# Mutations in a nanobody designed against a putative short chain dehydrogenase

The target was a putative short chain dehydrogenase from Leptomonas pyrrhocoris.

Target sequence: MSHELINKIAFITGAGAGLGRGISELCFERGCSVFLADVNGASVEKLAVTLNAGKHAVEGQRAVAAALDVSNEQQWTTVVDACKSAFGRIDILVCDAGWHAMAPLEHVTLDIWNRMMNINAFGVLLGMRTVAPLMKA

Starting nanobody, numbered sequentially along the chain: QVQLQESGGGLVQAGGSLRLSCAASGSTSRIYRIGWYRQAPGKLRELVAAITFQDFTYYADSVKGRFTISRDNAKNTVYLQMNSLKAEDTAVYYCNAEVFAPGNIEDYWGQGTQVTVSS

Co-folded model of the target and the binder:
């Protein structure tokens, strides 16, 4: 087990499925406590239950889950406050939340573009800006 | 400093229903999650259902579709509606609260309430 992750606090967006779920599971396996965020709150709650019931690499490590739309600034504030309450800091931020739609170029609308940019780009900015105080930046 | 009081347990025939209540008192504004756990004799304690501060719910596969968890924030009370009860649901049911504290989550437990399902 790598000691670089033991007792670290990881905040992971997009944690409910795909790469974000895999990253969350690996971080927990290697000794992180994890804050699991996804727009699908039920998915991350189930993941938190699963991790907390399973094998712990470090005594006292814990998974905590909350719903988060990464494009929503007010939700970032609420969810980061919950993370601060649960863990007191963030050592690692993983911005894995994403969204896309596939369409021929002539059918890409401004609405599709704005949705992709709000989640994939602005959501990362909101994440970094909101969590920076907890990362001792 | 959260106190939890369970009620609503008892003896019921298979196929019947019970509603468990978990009344929370004390410093309840920072509750992250309320969960119902159960423990049958000779078995490990298991999480049955939970509800988070954002009202997302979890159900164990063994109770999904039969049990419903809900919350009344005005009364600081969480309910577990248990329908279509089976003999294997016989257990002591415990309410758990996970509460945000500065840099920590604290666990609080009730005393438990017995549910017995007879055939």
């Amino acid at each position: 087990m790598s000691h670089e992750l033991i007792n670290k606090i990881a905040f992971i967006t997009g944690a409910g499925a795909g790469l974000g779920r895999g990253i969350s599971e690996l971080c927990f396996e290697r000794g992180c406590s994890v804050f699991l965020a996804d727009v699908n709150g039920a998915s991350v709650e189930k993941l938190a239950v699963t991790l907390n019931a399973g094998k712990h690499a470090v005594e006292g490590q814990r998974a905590v889950a909350a719903a988060l739309d990464v494009s929503n600034e007010q939700q970032w504030t609420t969810v980061v406050d919950a993370c601060k309450s649960a863990f007191g800091r963030i050592d690692i931020l993983v911005c894995d939340a994403g969204w896309h739609a596939m369409a021929p170029l002539e059918h890409v609308t401004l609405d599709i573009w704005n949705r992709m940019m709000n989640i994939n780009a602005f959501g990362v900015l909101l994440g970094m800006r909101t969590v920076a105080p907890l990362m001792k930046a | 400093q959260v106190q939890l009081q369970e009620s609503g347990g008892g003896l019921v025939q298979a196929g019947g229903s019970l509603r468990l209540s978990c009344a929370a008192s004390g410093s309840t504004s920072r509750i992250y999650r309320i969960g119902w756990y159960r423990q049958a004799p000779g078995k490990l304690r298991e999480l049955v259902a939970a509800i988070t501060f954002q009202d997302f719910t979890y159900y164990a596969d063994s109770v999904k579709g039969r049990f419903t968890i809900s919350r009344d924030n005005a009364k600081n009370t969480v309910y577990l509606q248990m329908n279509s009860l089976k003999a294997e649901d016989t257990a002591v049911y415990y309410c758990n609260a996970e509460v945000f504290a500065p840099g920590n989550i604290e666990d609080y437990w009730g005393q438990g309430t017995q549910v017995t399902v007879s055939s």

All structures and binding effects were computed rather than measured.

(1) Phe100Trp enlarged a CDR3 ring that lay against Ala82, Ser85 and Ala86 on a target helix. In silico, the variant's affinity declined sharply relative to the starting nanobody, which remained the working design. No reliable binding pose emerged, so any reason is tentative, but the larger indole may not have been accommodated by the loop as it then stood.

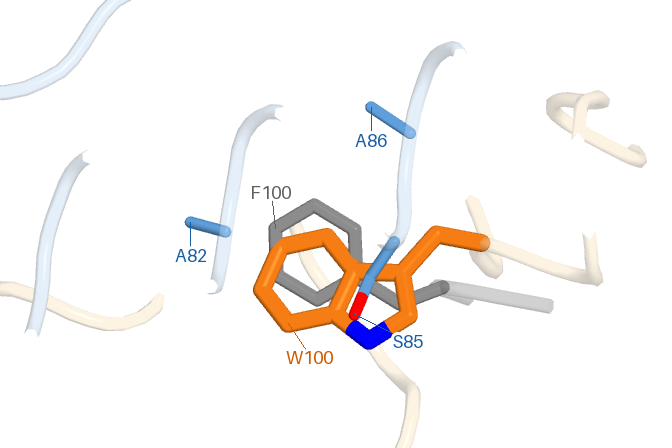
Phe100Trp beside target Ala82, Ser85 and Ala86, with the old side chain in gray, the new one in orange and target residues in blue. Throughout, dashed lines are the polar contacts of just the one model drawn; the description keeps to bonds found in a majority of the models.

(2) Tyr32Arg in CDR1 was combined with Gln54Gly in CDR2. Tyr32 had touched target Val64 and hydrogen-bonded to the Ala65 backbone, while Gln54 had contacted target Ala66 and Ala67 and bonded to the latter's backbone. In short, predicted binding was much worse. The complex could not be modelled with confidence. Removing two side chains that bonded to the same target strand was a plausible cause, although their effects could not be separated.

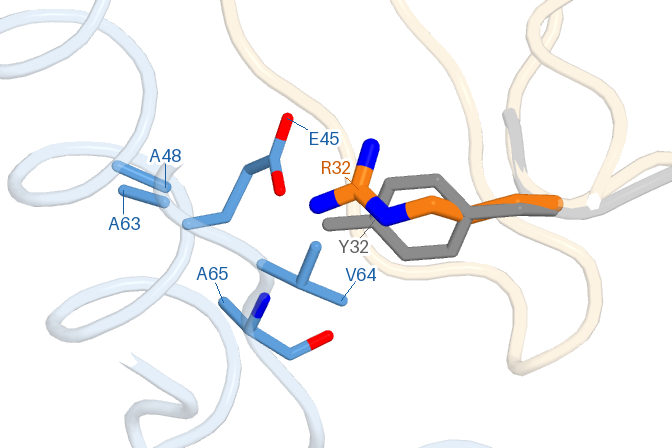
Tyr32Arg, superimposed on the earlier pose, with target Glu45, Ala48, Ala63, Val64 and Ala65.

(3) Gly103Ser and Ile105Tyr both altered CDR3. Gly103 had formed a main-chain hydrogen bond with target Ser85, and Ile105 had rested against target Arg62, Val64 and Ala86. The pair greatly lowered predicted affinity. The model gave no dependable placement. Tyrosine may have been too bulky between strand and helix, or serine may have constrained the loop.

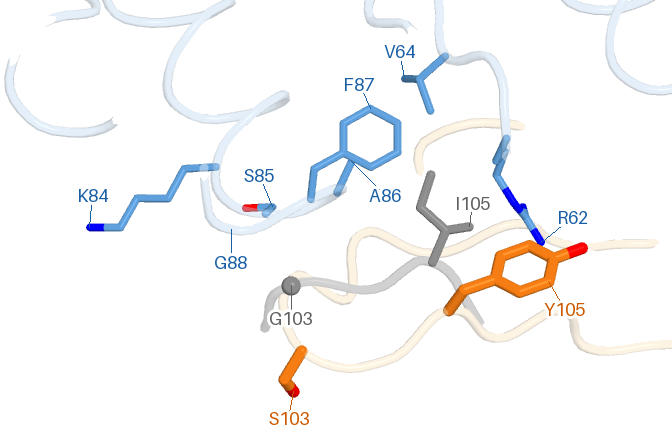
Ile105Tyr and Gly103Ser, overlaid on the earlier pose, with target Arg62, Val64 and Lys84 through Gly88.

(4) Tyr58Ser shortened a CDR2 residue that covered target Lys46 and Val49, and Asn104Trp replaced a CDR3 residue whose backbone bonded to those of target Ser85 and Ala86. The design registered as a large regression in computed binding. Its pose was uncertain, but loss of the aromatic cover on the helix, the added bulk in CDR3, or both could have been responsible.

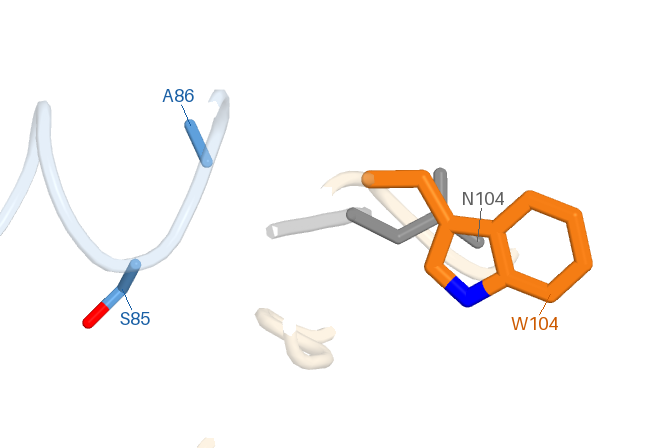
Asn104Trp, placed on the earlier pose, near target Ser85 and Ala86.

(5) Asn104Arg changed the same backbone-bonding position, and Asp107Glu lengthened a CDR3 acid that formed a salt bridge with target Arg62. In terms of binding, the variant was predicted to be superior, and it became the working design. Arg104 kept both main-chain bonds and Glu107 kept the bridge, while binder Ile105 lost contact with target Val64. These contacts did not explain the gain, and neither mutation could be credited alone.

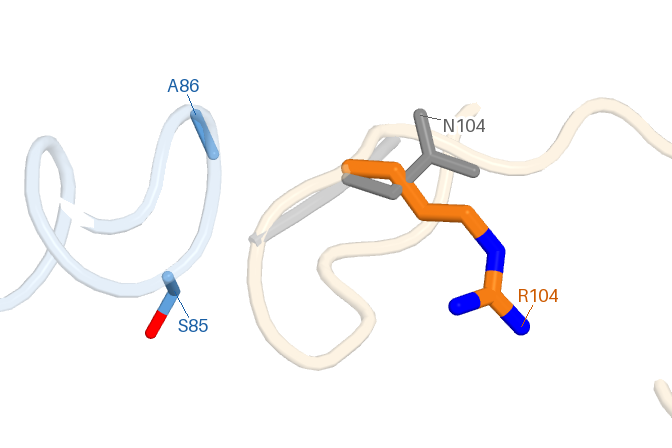
Asn104Arg next to target Ser85 and Ala86.

(6) Phe56Thr replaced a CDR2 ring lying over target Gly41, Ala42 and Ala67, and Gly103Leu added a side chain where the backbone bonded to target Ser85. The variant's modelled binding underperformed the working design by a wide margin. Thr56 touched target Gly41, Ala42 and Glu45 but no longer Ala67, and Leu103 reached target Gly88 but gave up the Ser85 bond. Elsewhere, binder Arg30 lost its salt bridge to target Asp81, and binder Phe53 left target Ala66. Losses in all three CDRs suggested a poorer overall fit.

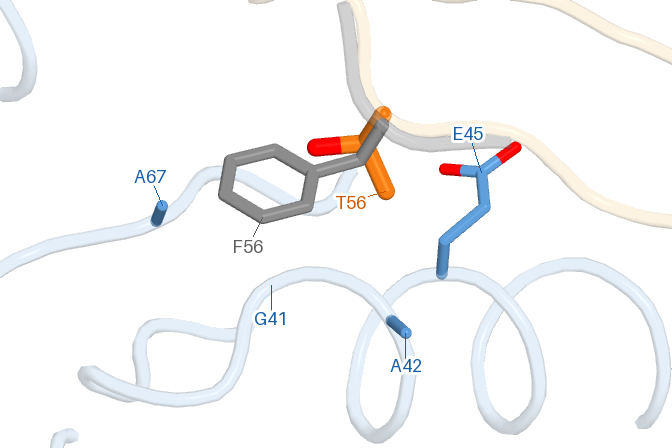
Phe56Thr among target Gly41, Ala42, Glu45 and Ala67.

(7) Phe100Tyr added a hydroxyl to the ring that contacted target Ala82, Ser85 and Ala86. Computed affinity fell far below that of the working design. No trustworthy pose was obtained. Burying a hydroxyl without a hydrogen-bond partner is costly, which may have mattered on this largely nonpolar patch.

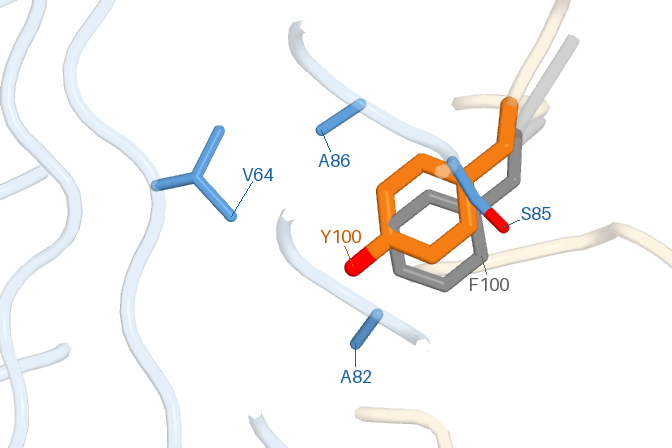
Phe100Tyr with target Val64, Ala82, Ser85 and Ala86.

(8) Phe53Ile and Tyr58Asp replaced two CDR2 aromatics, the first touching target Ala66 and the second target Lys46 and Val49. Put briefly, the binding prediction was far worse. The binder could not be positioned reliably. A branched aliphatic group and a short acid probably offered less packing surface than the rings, and any attraction between Asp58 and target Lys46 was apparently insufficient.

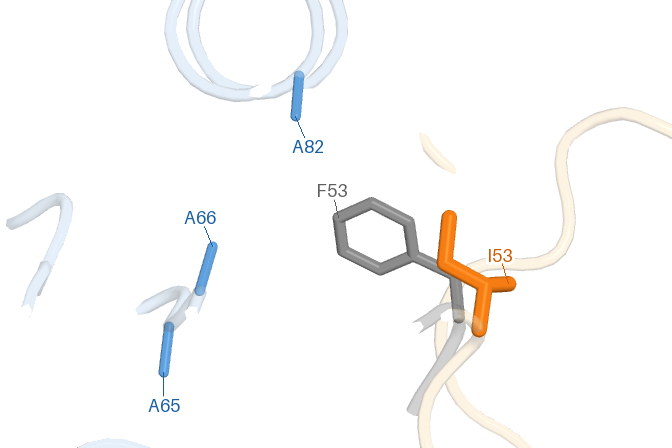
Phe53Ile, superimposed on the earlier pose, with target Ala65, Ala66 and Ala82.

(9) Gly103Tyr placed a ring on the CDR3 residue whose main chain bonded to target Ser85. The mutation lowered predicted affinity. Tyr103 retained that bond and added packing against target Lys84 and Gly88, so the contacts did not account for the decline. Since the designs carrying serine or leucine here also fared poorly, the loop may have favored a conformation most accessible to glycine.

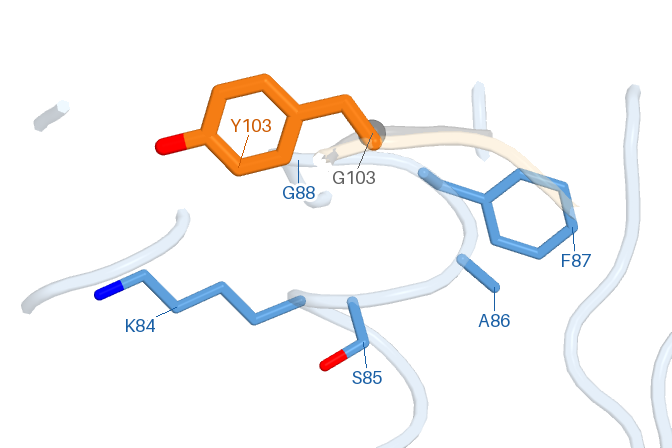
Gly103Tyr alongside target Lys84, Ser85, Ala86, Phe87 and Gly88.

(10) Ala101Gly removed a methyl group from a CDR3 residue that only grazed target Ser85. This counted as an improvement in predicted binding, and the mutation joined Asn104Arg and Asp107Glu in the working design. Gly101 made only marginal contact with target Ser85 and Ala86, too little to explain the result. Greater backbone freedom may have let the loop settle more comfortably against the helix.

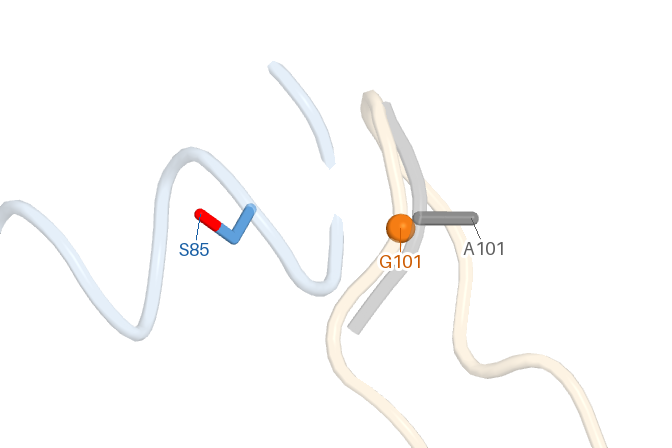
Ala101Gly near target Ser85.

(11) Phe100Trp was introduced into the updated working design, where Phe100 still lay on target Ala82, Ser85 and Ala86. For target binding, the variant was expected to be on par with the working design, and it was not retained. Trp100 kept those contacts and extended to target Phe35 and Val64, and binder Ile105 gained target Phe87. Binder Tyr32 exchanged its Val64 contact and Ala65 bond for packing on target Ala82 and Ser85, so gains and losses may have cancelled. The contrast with design 1 suggested that one or more of the three intervening CDR3 mutations had made tryptophan tolerable.

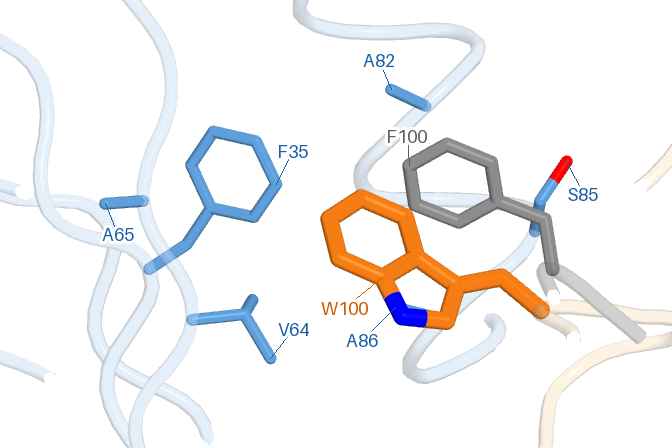
Phe100Trp amid target Phe35, Val64, Ala65, Ala82, Ser85 and Ala86.

(12) Tyr32Phe removed the hydroxyl from the CDR1 residue that touched target Val64 and bonded to the Ala65 backbone. The variant's predicted binding fell short of the working design's. Phe32 made no such bond and merely brushed Val64, and binder Phe53 lost target Ala66. A salt bridge gained between binder Glu107 and target Arg62 did not compensate. The hydroxyl probably helped to hold the ring against the strand.

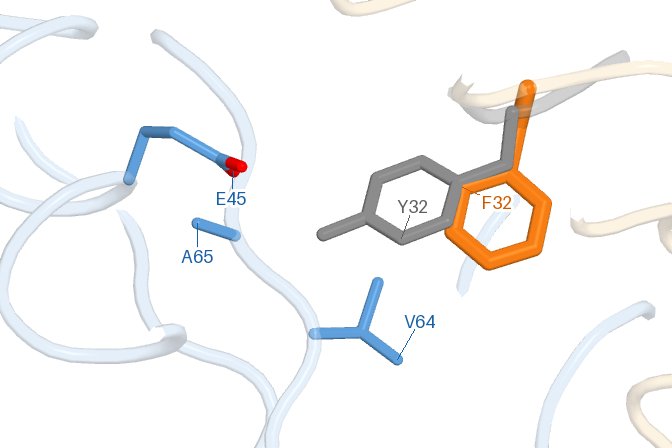
Tyr32Phe with target Glu45, Val64 and Ala65.

(13) Glu98Tyr replaced a CDR3 acid paired with target Arg62, and Phe100Leu replaced the ring on target Ala82, Ser85 and Ala86. In silico, affinity dropped steeply relative to the working design. Tyr98 lay against Arg62 and hydrogen-bonded to it, Leu100 kept all three helix contacts, and binder Tyr32 gained packing on target Ala65. The partners were thus preserved, but a neutral phenol may have been a poor substitute for a charge, or leucine for a broad ring.

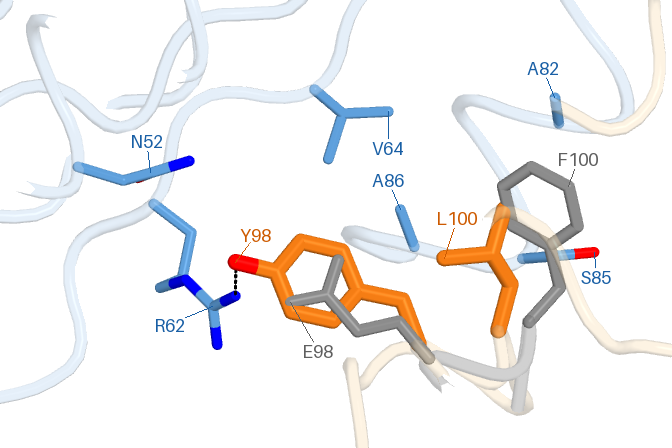
Phe100Leu and Glu98Tyr with the target's Asn52, Arg62, Val64, Ala82, Ser85 and Ala86.

(14) Arg30Gln was paired with Phe100Tyr. Arg30, in CDR1, had begun with a salt bridge to target Asp81 and a hydrogen bond to Ser85, beside the helical patch covered by Phe100. In sum, predicted binding was much weaker. No convincing pose was found. Because Phe100Tyr alone had been strongly unfavorable in design 7, it may have sufficed here, leaving the role of Arg30 unresolved.

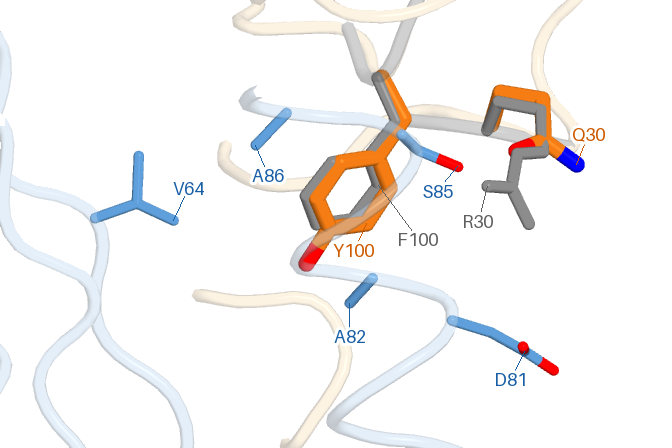
Phe100Tyr and Arg30Gln with target Val64, Asp81, Ala82, Ser85 and Ala86.

(15) Thr52Asn changed a CDR2 residue resting against target Glu45, and Phe100Trp again enlarged the ring on target Ala82, Ser85 and Ala86. Together they raised predicted affinity, and both were kept. Asn52 hydrogen-bonded to Glu45, and Trp100 again added target Phe35 and Val64. Binder Tyr32 shifted from strand to helix as in design 11, this time also bonding to target Ser85, while binder Arg30 lost its bond to that serine. Since Phe100Trp alone had been neutral in this background, the gain probably depended on Asn52, either by itself or in concert with the tryptophan.

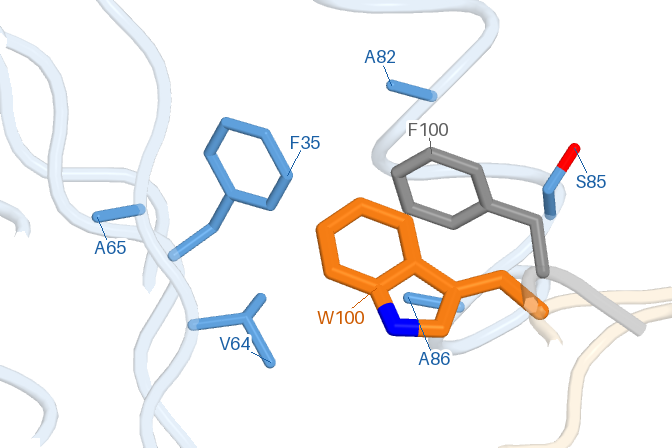
Phe100Trp surrounded by target Phe35, Val64, Ala65, Ala82, Ser85 and Ala86.

Design 15 was the best overall, carrying Thr52Asn, Phe100Trp, Ala101Gly, Asn104Arg and Asp107Glu. Its interface was modelled with confidence, and its predicted binding was far better than that of the starting nanobody.

Final sequence: QVQLQESGGGLVQAGGSLRLSCAASGSTSRIYRIGWYRQAPGKLRELVAAINFQDFTYYADSVKGRFTISRDNAKNTVYLQMNSLKAEDTAVYYCNAEVWGPGRIEEYWGQGTQVTVSS

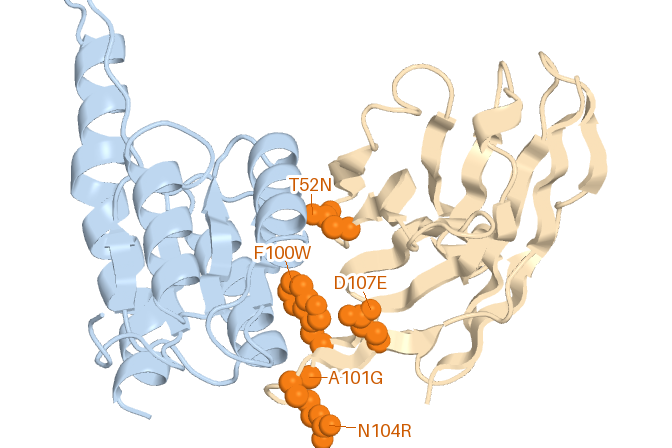
The final complex, with the target in pale blue, the binder in pale orange and side chains that differ from the start as orange spheres.

Overall, the predictions favored aromatic cover over the target's small nonpolar residues, supported by hydrogen bonds and salt bridges. In CDR3, this meant phenylalanine or, in the remodelled loop, tryptophan at position 100, with glycines at 101 and 103 and Arg104 presenting their backbones to target Ser85 and Ala86. Target Arg62 was met by Ile105 and by acids at 98 and 107. Binder Phe53, Gln54 and Phe56 covered target Ala66 and Ala67, Tyr58 and framework Leu47 covered target Val49, and Arg33 and Asn52 gave target Glu45 a countercharge and a hydrogen-bond donor.

The predictions disfavored adding a hydroxyl at binder position 100, removing one at 32, or placing a ring at 103. Less certainly, because the mutations came in pairs, they argued against replacing Glu98, Gln54, Ile105 or the CDR2 aromatics.